# Reading a Designed Interface on a Listeria DUF1433 Domain, Side Chain by Side Chain

The binder covers a strand surface on the target with a greasy centre and charged edges. Phe52, Leu78, Gly79 and Leu80 sit in the middle, with Ser64, Ser66 and Ser68 close by. Pro48 and Met49 form a loop at one side, Ala92 and Gly93 another, and Glu45, Asp82 and Asp85 supply negative charge. The target is a DUF1433 domain-containing protein from Listeria, and the binder is a 75-residue minibinder that makes its contacts through helices 2 and 3.

Target sequence: MKENDEAKSPTKQEQELITANKEDIELLLRHDFNDIDQVTLTDVEKTPMGYFINGYANGDKELSFSASITNEKFDGSLGLSDKFDSLLKADAGKSLSEIKKERNIK

Starting binder, the first reference: NIVERLERDFRELVREFEEVRRKGEVRDAEELLERIEDLLEELRRAPSDIEFRRVVRRIMKYLLEMYREIKRAMQ

Predicted starting complex, target first:
């Protein structure tokens, strides 16, 4: 019998994708949204249109997001729950690349 | 412009999805799924100007939720 929770664990490649992109995802989330304490990345979702890294913030699964991955890299596009969207800062509006340039991140 | 078209397409999809969900009919799930997939692809390629990003963020999450619900219902 092989039906167990192993299918829910990220593969080695999926974990590498999460690890490689966690910093950029957190940067955008913390820059644009109020009250982001911790960010948890939970899984990689493969769709016919590409990959998404799913997660949530502050130990609150209702503060959920999906980060779009293009060519193995977070491309700056996010899907956000309504609760997460309610945290948007009044002055949010810079792209991931603009934030990285402003902070001298390569 | 592309933003107006994407928002219109999204609203149409939501109306169709909500009708199917209200009636409990998911038998046309394959066609609806294809349209959701097409819009998701367009959102991933959309320009990332300031005014557009907030709209894309809400649309993308809702589309993914609809995608998952349809996939689960098709099992």
């Amino acid at each position: 019998m092989k039906e167990n929770d192993e299918a829910k664990s990220p593969t080695k490649q999926e974990q590498e994708l999460i690890t490689a992109n966690k910093e950029d995802i957190e940067l955008l989330l913390r820059h644009d949204f109020n009250d982001i304490d911790q960010v948890t990345l939970t899984d990689v979702e493969k769709t016919p249109m590409g990959y998404f890294i799913n997660g949530y913030a502050n130990g609150d699964k209702e503060l959920s997001f999906s980060a779009s991955i293009t060519n193995e890299k977070f491309d700056g596009s996010l899907g956000l729950s309504d609760k997460f969207d309610s945290l948007l800062k009044a002055d949010a509006g810079k792209s991931l690349s603009e934030i990285k340039k402003e902070r001298n991140i390569k | 412009n592309i933003v107006e078209r994407l928002e219109r397409d999204f609203r149409e999809l939501v109306r169709e999805f909500e009708e199917v969900r209200r009636k409990g009919e998911v038998r046309d799930a394959e066609e609806l799924l294809e349209r959701i997939e097409d819009l998701l692809e367009e959102l991933r390629r959309a320009p990332s100007d300031i005014e557009f990003r907030r709209v894309v963020r809400r649309i993308m999450k809702y589309l993914l939720e609809m995608y998952r619900e349809i996939k689960r219902a098709m099992q």

The structures are models and each effect is read from a structure predictor's view of the interface, so nothing here has been confirmed by experiment. All replacements are in the binder, and each mutant is compared with the best design so far.

## Helix 3 over Asp85, Phe52 and Leu78 to Leu80

The first mutant is Arg54Asn + Met60Ser. In the reference, Arg54 forms a salt bridge with the target's Asp85 and lies against Leu88, while Met60 covers Phe52 and Gly79. Given these replacements, the variant is expected to fall short of the reference in binding the target, so the reference stays. The model doesn't place either new side chain reliably. Asparagine has no charge to offer Asp85, which may be part of the reason, but the two changes can't be separated.

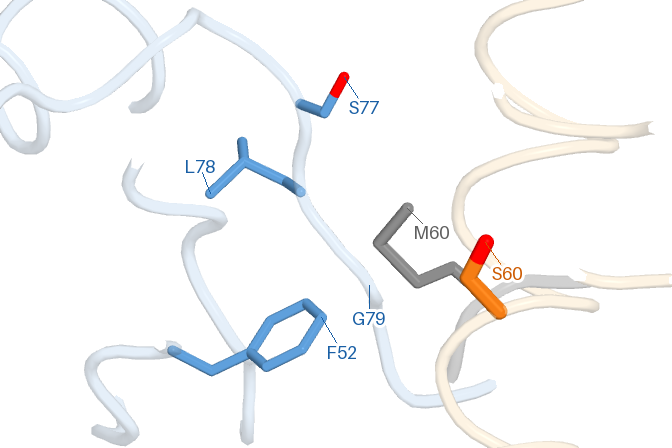
Met60Ser in close-up, with the old side chain in gray, the new one in orange and the target's Phe52, Ser77, Leu78 and Gly79 in blue. Only one of the repeated predictions is pictured each time, with dashes for its possible hydrogen bonds; the description keeps to bonds found in a majority of the models.

Next comes Arg57Val + Leu64Val. Arg57 pairs with the target's Asp32, packs against Leu78 and Leu80, and shares a backbone-to-backbone hydrogen bond with Leu80. Leu64 rests on Phe52. This pair appears to compromise binding in the prediction, and the reference is unchanged. The new contacts are too uncertain to describe. Valine's side chain can't hydrogen-bond, which may count against it at 57, though the share of each replacement is unknown.

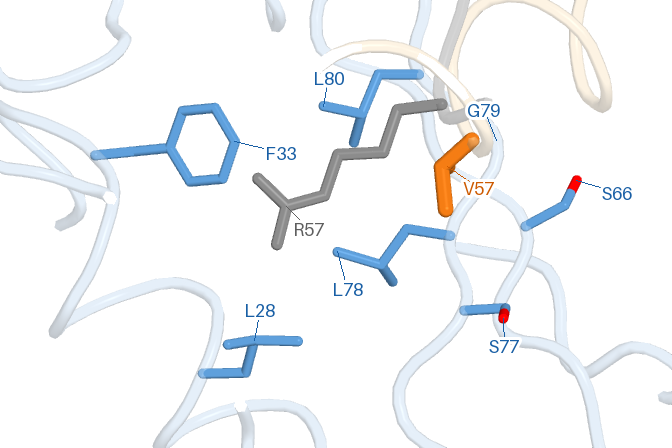
Arg57Val laid onto the earlier design's pose, near the target's Leu78, Gly79 and Leu80.

The third mutant is Arg54Gln + Val56Pro. Arg54 still holds Asp85 and Leu88 in the reference, and Val56 only grazes Leu78. Carrying both replacements, the binder is predicted to attach less firmly, and the reference stays. Again, no dependable placement emerges for the new residues. Proline fits poorly inside a helix and glutamine lacks arginine's charge, so either could plausibly be at fault.

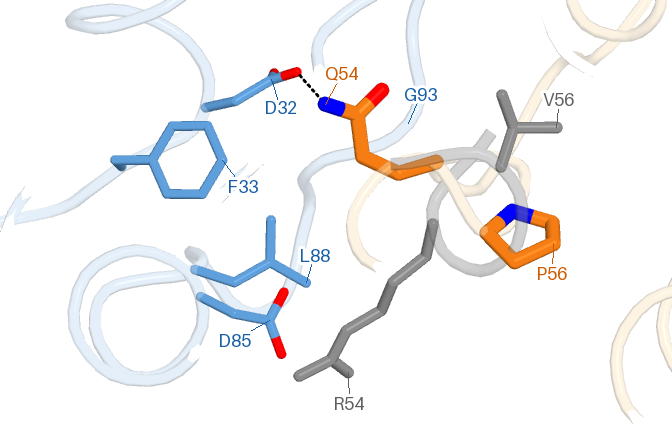
Arg54Gln and Val56Pro, with the target's Asp32, Phe33, Asp85, Leu88 and Gly93.

## Helix 2 at Met49 and the centre of helix 3

Now Arg44Lys + Arg57Ser. Arg44 packs on the target's Met49, and its side chain hydrogen-bonds to Ser68, Thr70 and the backbone of Met49 and Ile69. Arg57 has the contacts described above. With these two replacements, the variant is expected to surpass the reference in binding the target, and it becomes the new reference. Lys44 keeps hydrogen bonds to Ser68 and the Met49 backbone. Ser57 keeps the backbone pairing with Leu80 and adds a side-chain hydrogen bond to the backbone of Leu78. The binder's Arg53 takes up the salt bridge with Asp32. A small polar residue at 57 may suit this strand better than a long charged one, but the gain belongs to the pair.

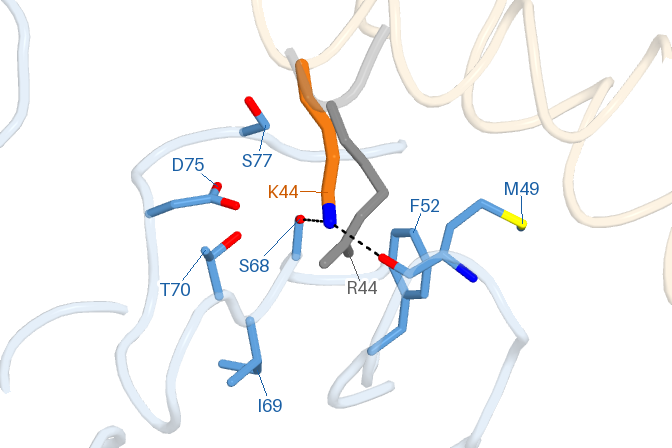
Arg44Lys beside the target's Met49, Ser68, Ile69, Thr70 and Asp75.

The next mutant has one replacement, Lys61Phe. Lys61 lies against the target's Gly79 and Leu80. The change appears to boost binding in the model, and Phe61 is carried forward. The ring still covers Gly79 and Leu80 and also reaches Ser64 and Ser81. The likely reason is that a nonpolar aromatic ring suits this largely uncharged patch better than lysine's charge, and here the effect does belong to a single change.

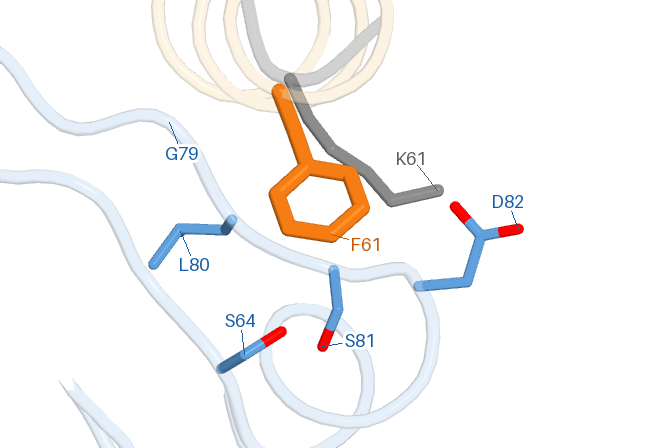
Lys61Phe over the target's Ser64, Gly79, Leu80 and Ser81.

Then Glu37Leu + Arg68Ala. Glu37 packs on the target's Pro48 and Met49. Arg68 makes a salt bridge with Glu45 and hydrogen bonds to Asn54 and Ser66. Carrying both, the binder is predicted to attach more firmly, and this becomes the reference. Leu37 now touches Pro48 and Ala68 hardly meets Glu45, but the binder's Lys71 picks up a salt bridge with Glu45, and Tyr67 packs there too. Leucine is a natural partner for proline, and Lys71 may make up for the lost arginine. Which replacement matters more is unresolved.

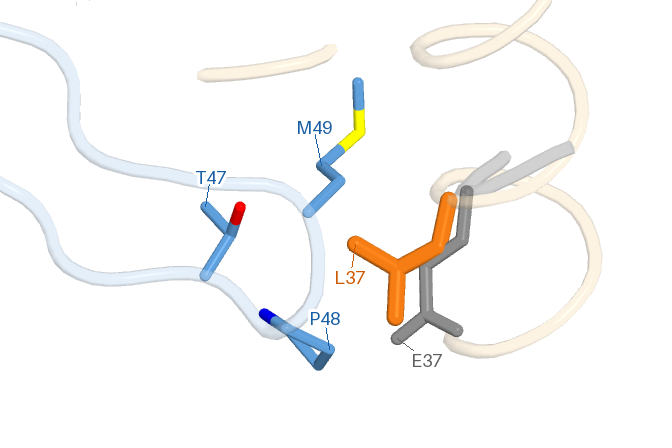
Glu37Leu at the target's Thr47, Pro48 and Met49.

## From the Ala92 and Gly93 loop to the Glu45 edge

Ile50Leu + Arg72Gln comes next. Ile50 makes light contact with the target's Ala92 and Gly93, and Arg72 just brushes Asp5. With both replacements, the variant is expected to equal the reference in binding the target, so the reference stays. Leu50 packs on Ala92, and Gln72 has no lasting contact. Isoleucine and leucine are similar in size and greasiness, which fits the flat result.

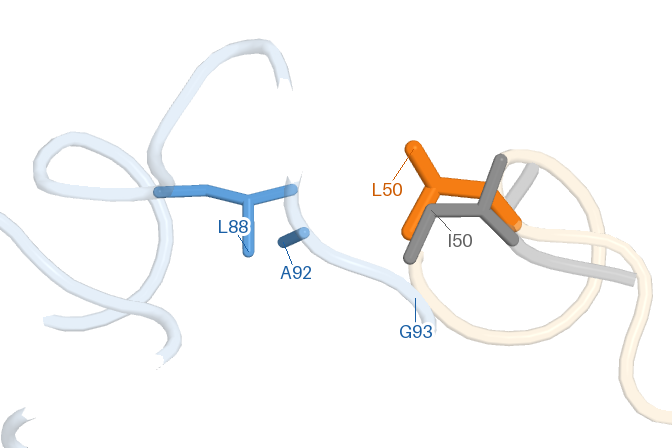
Ile50Leu near the target's Leu88, Ala92 and Gly93.

The following mutant is Lys44Leu + Tyr67Arg. Lys44 packs on Met49, hydrogen-bonds to Ser68 and Thr70, and forms a salt bridge with Asp75 of the target. Tyr67 lies on Glu45 and Thr47. This pair appears to compromise binding severely in the prediction, and it is not kept. The modelled positions of both new side chains are unreliable. Leucine can neither hydrogen-bond nor pair with Asp75, and arginine lacks tyrosine's ring; either loss could contribute.

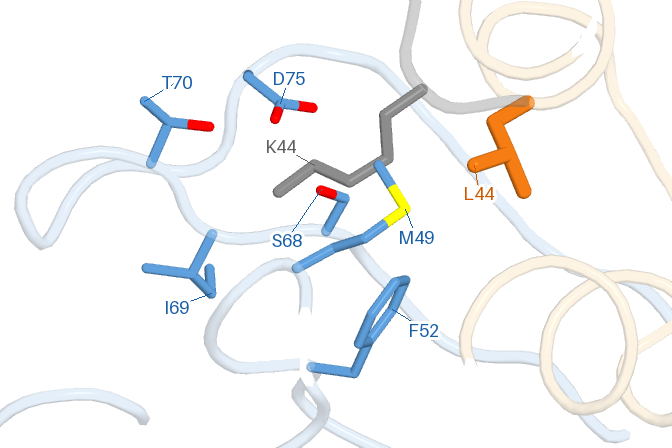
Lys44Leu facing the target's Met49, Ser68, Thr70 and Asp75.

Glu41Asp + Arg53Tyr follows. Glu41 packs on the target's Met49, while Arg53 packs on Gly93 and hydrogen-bonds to its backbone. Carrying these, the binder is predicted to attach with equal firmness, and the reference stays. Asp41 still touches Met49. Tyr53 trades the Gly93 contacts for a hydrogen bond to Asp32 and packing on Asp32, Leu80, Leu88 and Ala92. Arg54 loses its salt bridge with Asp85, but the binder's Arg58 gains one. These exchanges may simply balance.

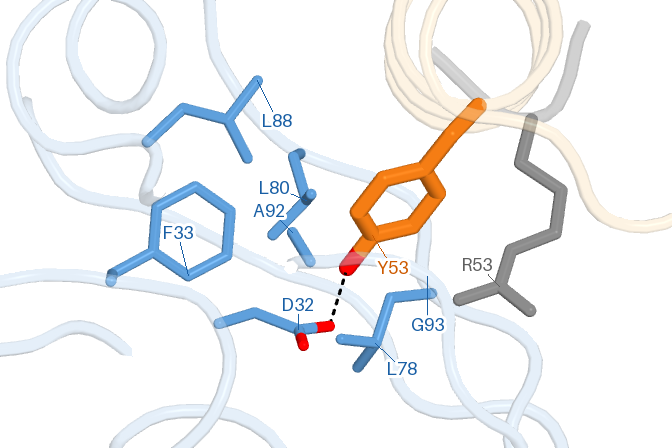
Arg53Tyr among the target's Asp32, Leu80, Leu88, Ala92 and Gly93.

Another mutant is Leu40Tyr + Leu64Tyr. Leu40 sits on the target's Met49 and Leu64 on Phe52. Given these replacements, the variant is expected to fall far short of the reference in binding the target, and the reference stands. Neither tyrosine gets a trustworthy position. Tyrosine is bulkier than leucine and carries a polar hydroxyl, so crowding is a reasonable guess, with no way to say at which site.

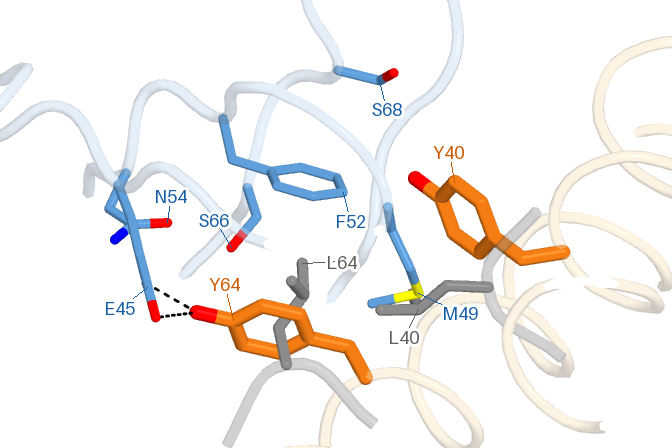
Leu40Tyr and Leu64Tyr around the target's Met49, Phe52, Ser66 and Ser68.

Then Arg35Lys + Arg53Ala. Arg35 has no steady contact with the target, and Arg53 holds Gly93 as before. The pair appears to compromise binding in the model, so the reference is unchanged. Lys35 remains out of contact, and Ala53 loses touch with the target altogether. The likelier cause is therefore position 53, where alanine is too small and nonpolar to replace arginine's contacts.

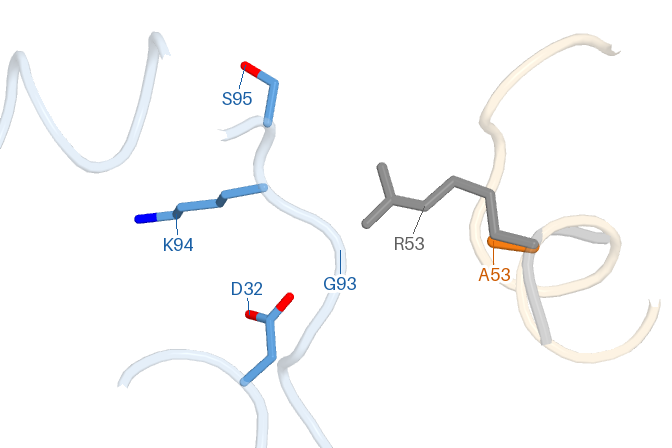
Arg53Ala near the target's Asp32, Gly93, Lys94 and Ser95.

## Asp82, Phe52 and the Ser64 to Ser81 patch

Met60Ala + Tyr62His is next. Met60 covers the target's Phe52 and Gly79, and Tyr62 packs on Asp82 and hydrogen-bonds to it. Carrying both replacements, the binder is predicted to attach about as firmly as before, and the reference stays. Ala60 only skims Gly79, while His62 keeps the hydrogen bond to Asp82. That retained polar contact may help offset the lost packing.

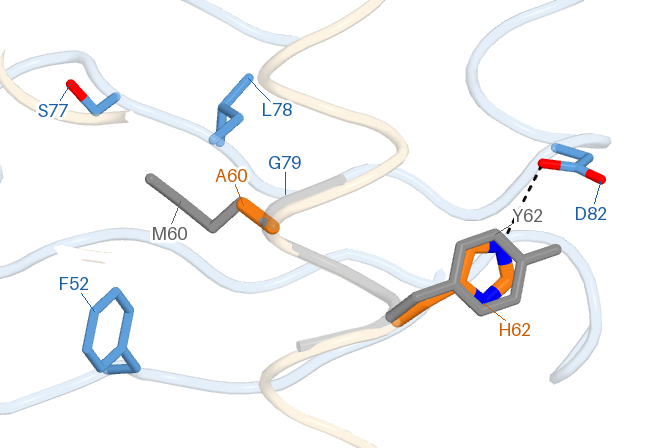
Met60Ala and Tyr62His by the target's Phe52, Gly79 and Asp82.

In Phe61Val + Ala68Ser, Phe61 starts out spread over the target's Ser64, Phe65, Gly79, Leu80 and Ser81, and Ala68 is at the margin of Glu45. With these replacements, the variant is expected to fall far short of the reference in binding the target, and it is dropped. Val61 keeps only Gly79 and Leu80. Ser68 gains a hydrogen bond to Glu45, while Lys71 loses its salt bridge there. Valine's smaller, ringless side chain probably leaves much of the patch uncovered, though Ser68 isn't cleared.

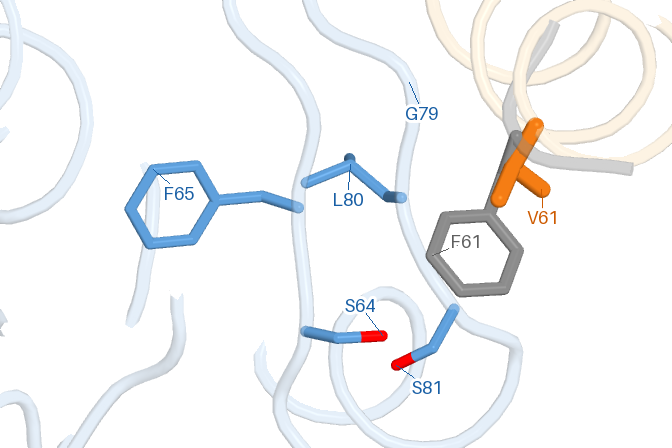
Phe61Val over the target's Ser64, Phe65, Gly79, Leu80 and Ser81.

Tyr67Glu + Arg72Glu returns to the edge. Tyr67 packs on the target's Glu45 and Thr47, and Arg72 lightly touches Asp5. The pair appears to compromise binding badly in the prediction, leaving the reference in place. No firm contacts can be assigned to the new glutamates. Losing the ring at 67 and bringing negative charge near Glu45 and Asp5 are both plausible causes.

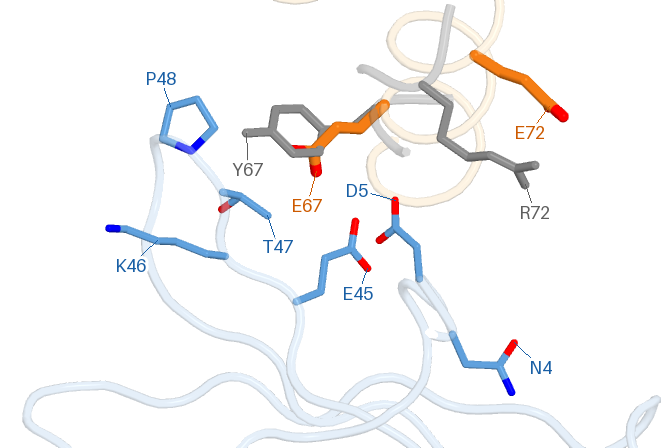
Tyr67Glu and Arg72Glu near the target's Asp5, Glu45 and Thr47.

Ser57Met + Phe61Trp changes the centre. Ser57 hydrogen-bonds to the backbone of the target's Leu78, pairs backbone to backbone with Leu80 and packs on it. Phe61 covers its five-residue patch. Carrying these, the binder is predicted to attach much less firmly, and the reference stays. Yet Trp61 touches the same five residues, and Met57 keeps the Leu80 pairing while packing on Leu78 and Leu80. Ser57's side-chain hydrogen bond is gone, but the contacts alone don't explain so large a drop.

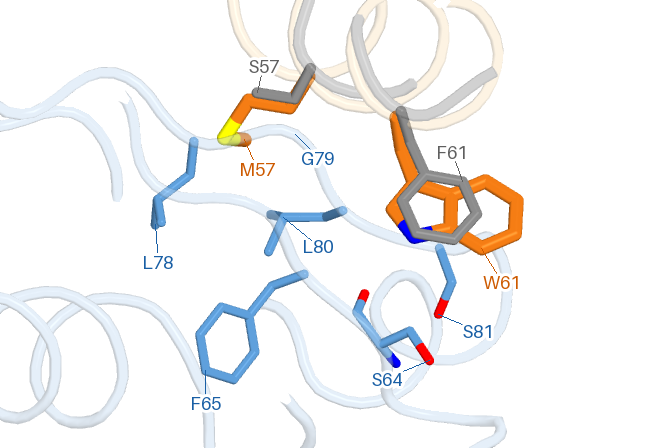
Ser57Met and Phe61Trp against the target's Phe65, Leu78, Gly79 and Leu80.

## Helix 3 from Leu88 to Phe52

Arg54Asn + Leu64Asp revisits two positions. Arg54 has its salt bridge with the target's Asp85 and its contact with Leu88, and Leu64 packs on Phe52. Given both replacements, the variant is expected to fall far short of the reference in binding the target, so nothing is carried forward. The new side chains can't be placed with confidence. Aspartate puts a charge against greasy Phe52, and asparagine gives up the pairing with Asp85; both may hurt.

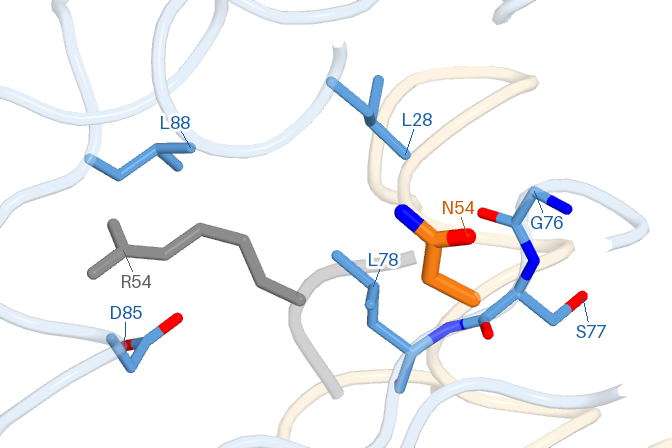
Arg54Asn laid onto the earlier design's pose, near the target's Asp85 and Leu88.

Asp28Glu + Leu64Val follows. Asp28 sits in a loop without steady contact with the target, and Leu64 is on Phe52. The pair appears to boost binding in the model, and it becomes the reference. Glu28 still touches nothing. Val64 keeps Phe52 and adds Ser66, and Met60 now reaches Leu78, although Lys71 loses its salt bridge with Glu45. A compact nonpolar side chain seems to suit position 64 here, but the gain isn't isolated from Glu28.

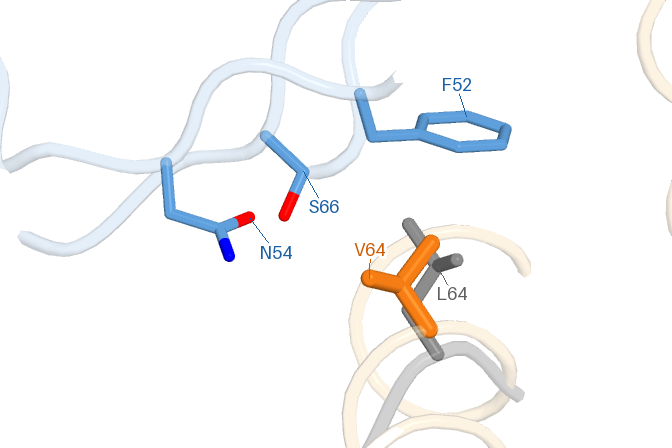
Leu64Val at the target's Phe52, Asn54 and Ser66.

Asp38Glu + Ile50Leu is tried on that design. Asp38 has no steady contact, and Ile50 packs on the target's Ala92. Carrying both, the binder is predicted to attach with equal firmness, and the reference stays. Glu38 remains out of contact and Leu50 still packs on Ala92, while Arg53 loses its packing on Gly93. Two similar greasy side chains at 50 again give a similar result.

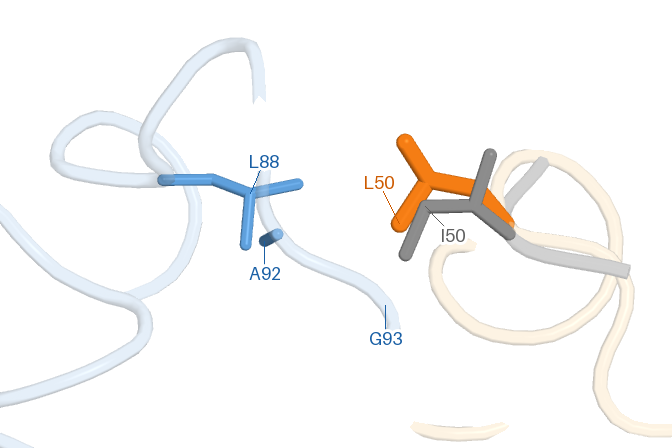
Ile50Leu beside the target's Leu88, Ala92 and Gly93.

## The assembled interface

The best design overall is the Asp28Glu + Leu64Val mutant, which also carries Glu37Leu, Arg44Lys, Arg57Ser, Lys61Phe and Arg68Ala. It is predicted to bind far better than the starting binder.

Final sequence: NIVERLERDFRELVREFEEVRRKGEVREAEELLERILDLLEELKRAPSDIEFRRVVSRIMFYLVEMYAEIKRAMQ

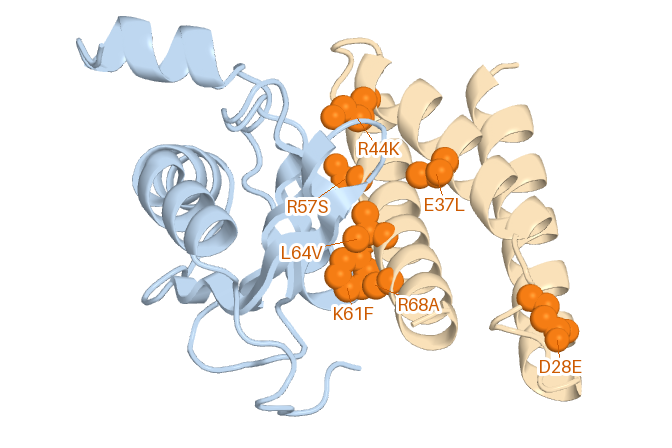
The whole final complex, with the target in pale blue, the binder in pale orange and the side chains that differ from the start as orange spheres.

## What this target wants from a binder

The predictions favor a nonpolar centre on helix 3. Phenylalanine at 61 has the clearest support, since it beat lysine on its own. Valine and tryptophan there each came with a large predicted loss, but always alongside a second change. At 64, facing Phe52, the model favors a compact greasy residue. Valine sits in the best design, although it also appeared in a weaker pair, and the pairs with tyrosine or aspartate did much worse.

Position 57 seems to want a small polar side chain beside the Leu78 to Leu80 strand, as serine did better than valine or methionine in the pairs tried. On helix 2, lysine at 44 suits Ser68, Thr70 and Asp75, and leucine at 37 suits Pro48 and Met49. Keeping tyrosine at 67 looks wise, because both charged substitutes came with large losses.

Arginine at 54 answers Asp85, and every pair that removed it scored worse, though never in isolation. Position 53 needs reach: arginine and tyrosine look interchangeable, while alanine does not. Positions 50 and 60 tolerate some change, with leucine at 50 and alanine at 60 predicted to be neutral in their pairs. What to avoid, on this evidence, is charge against Phe52, proline within helix 3, and trimming the side chains that cover the centre.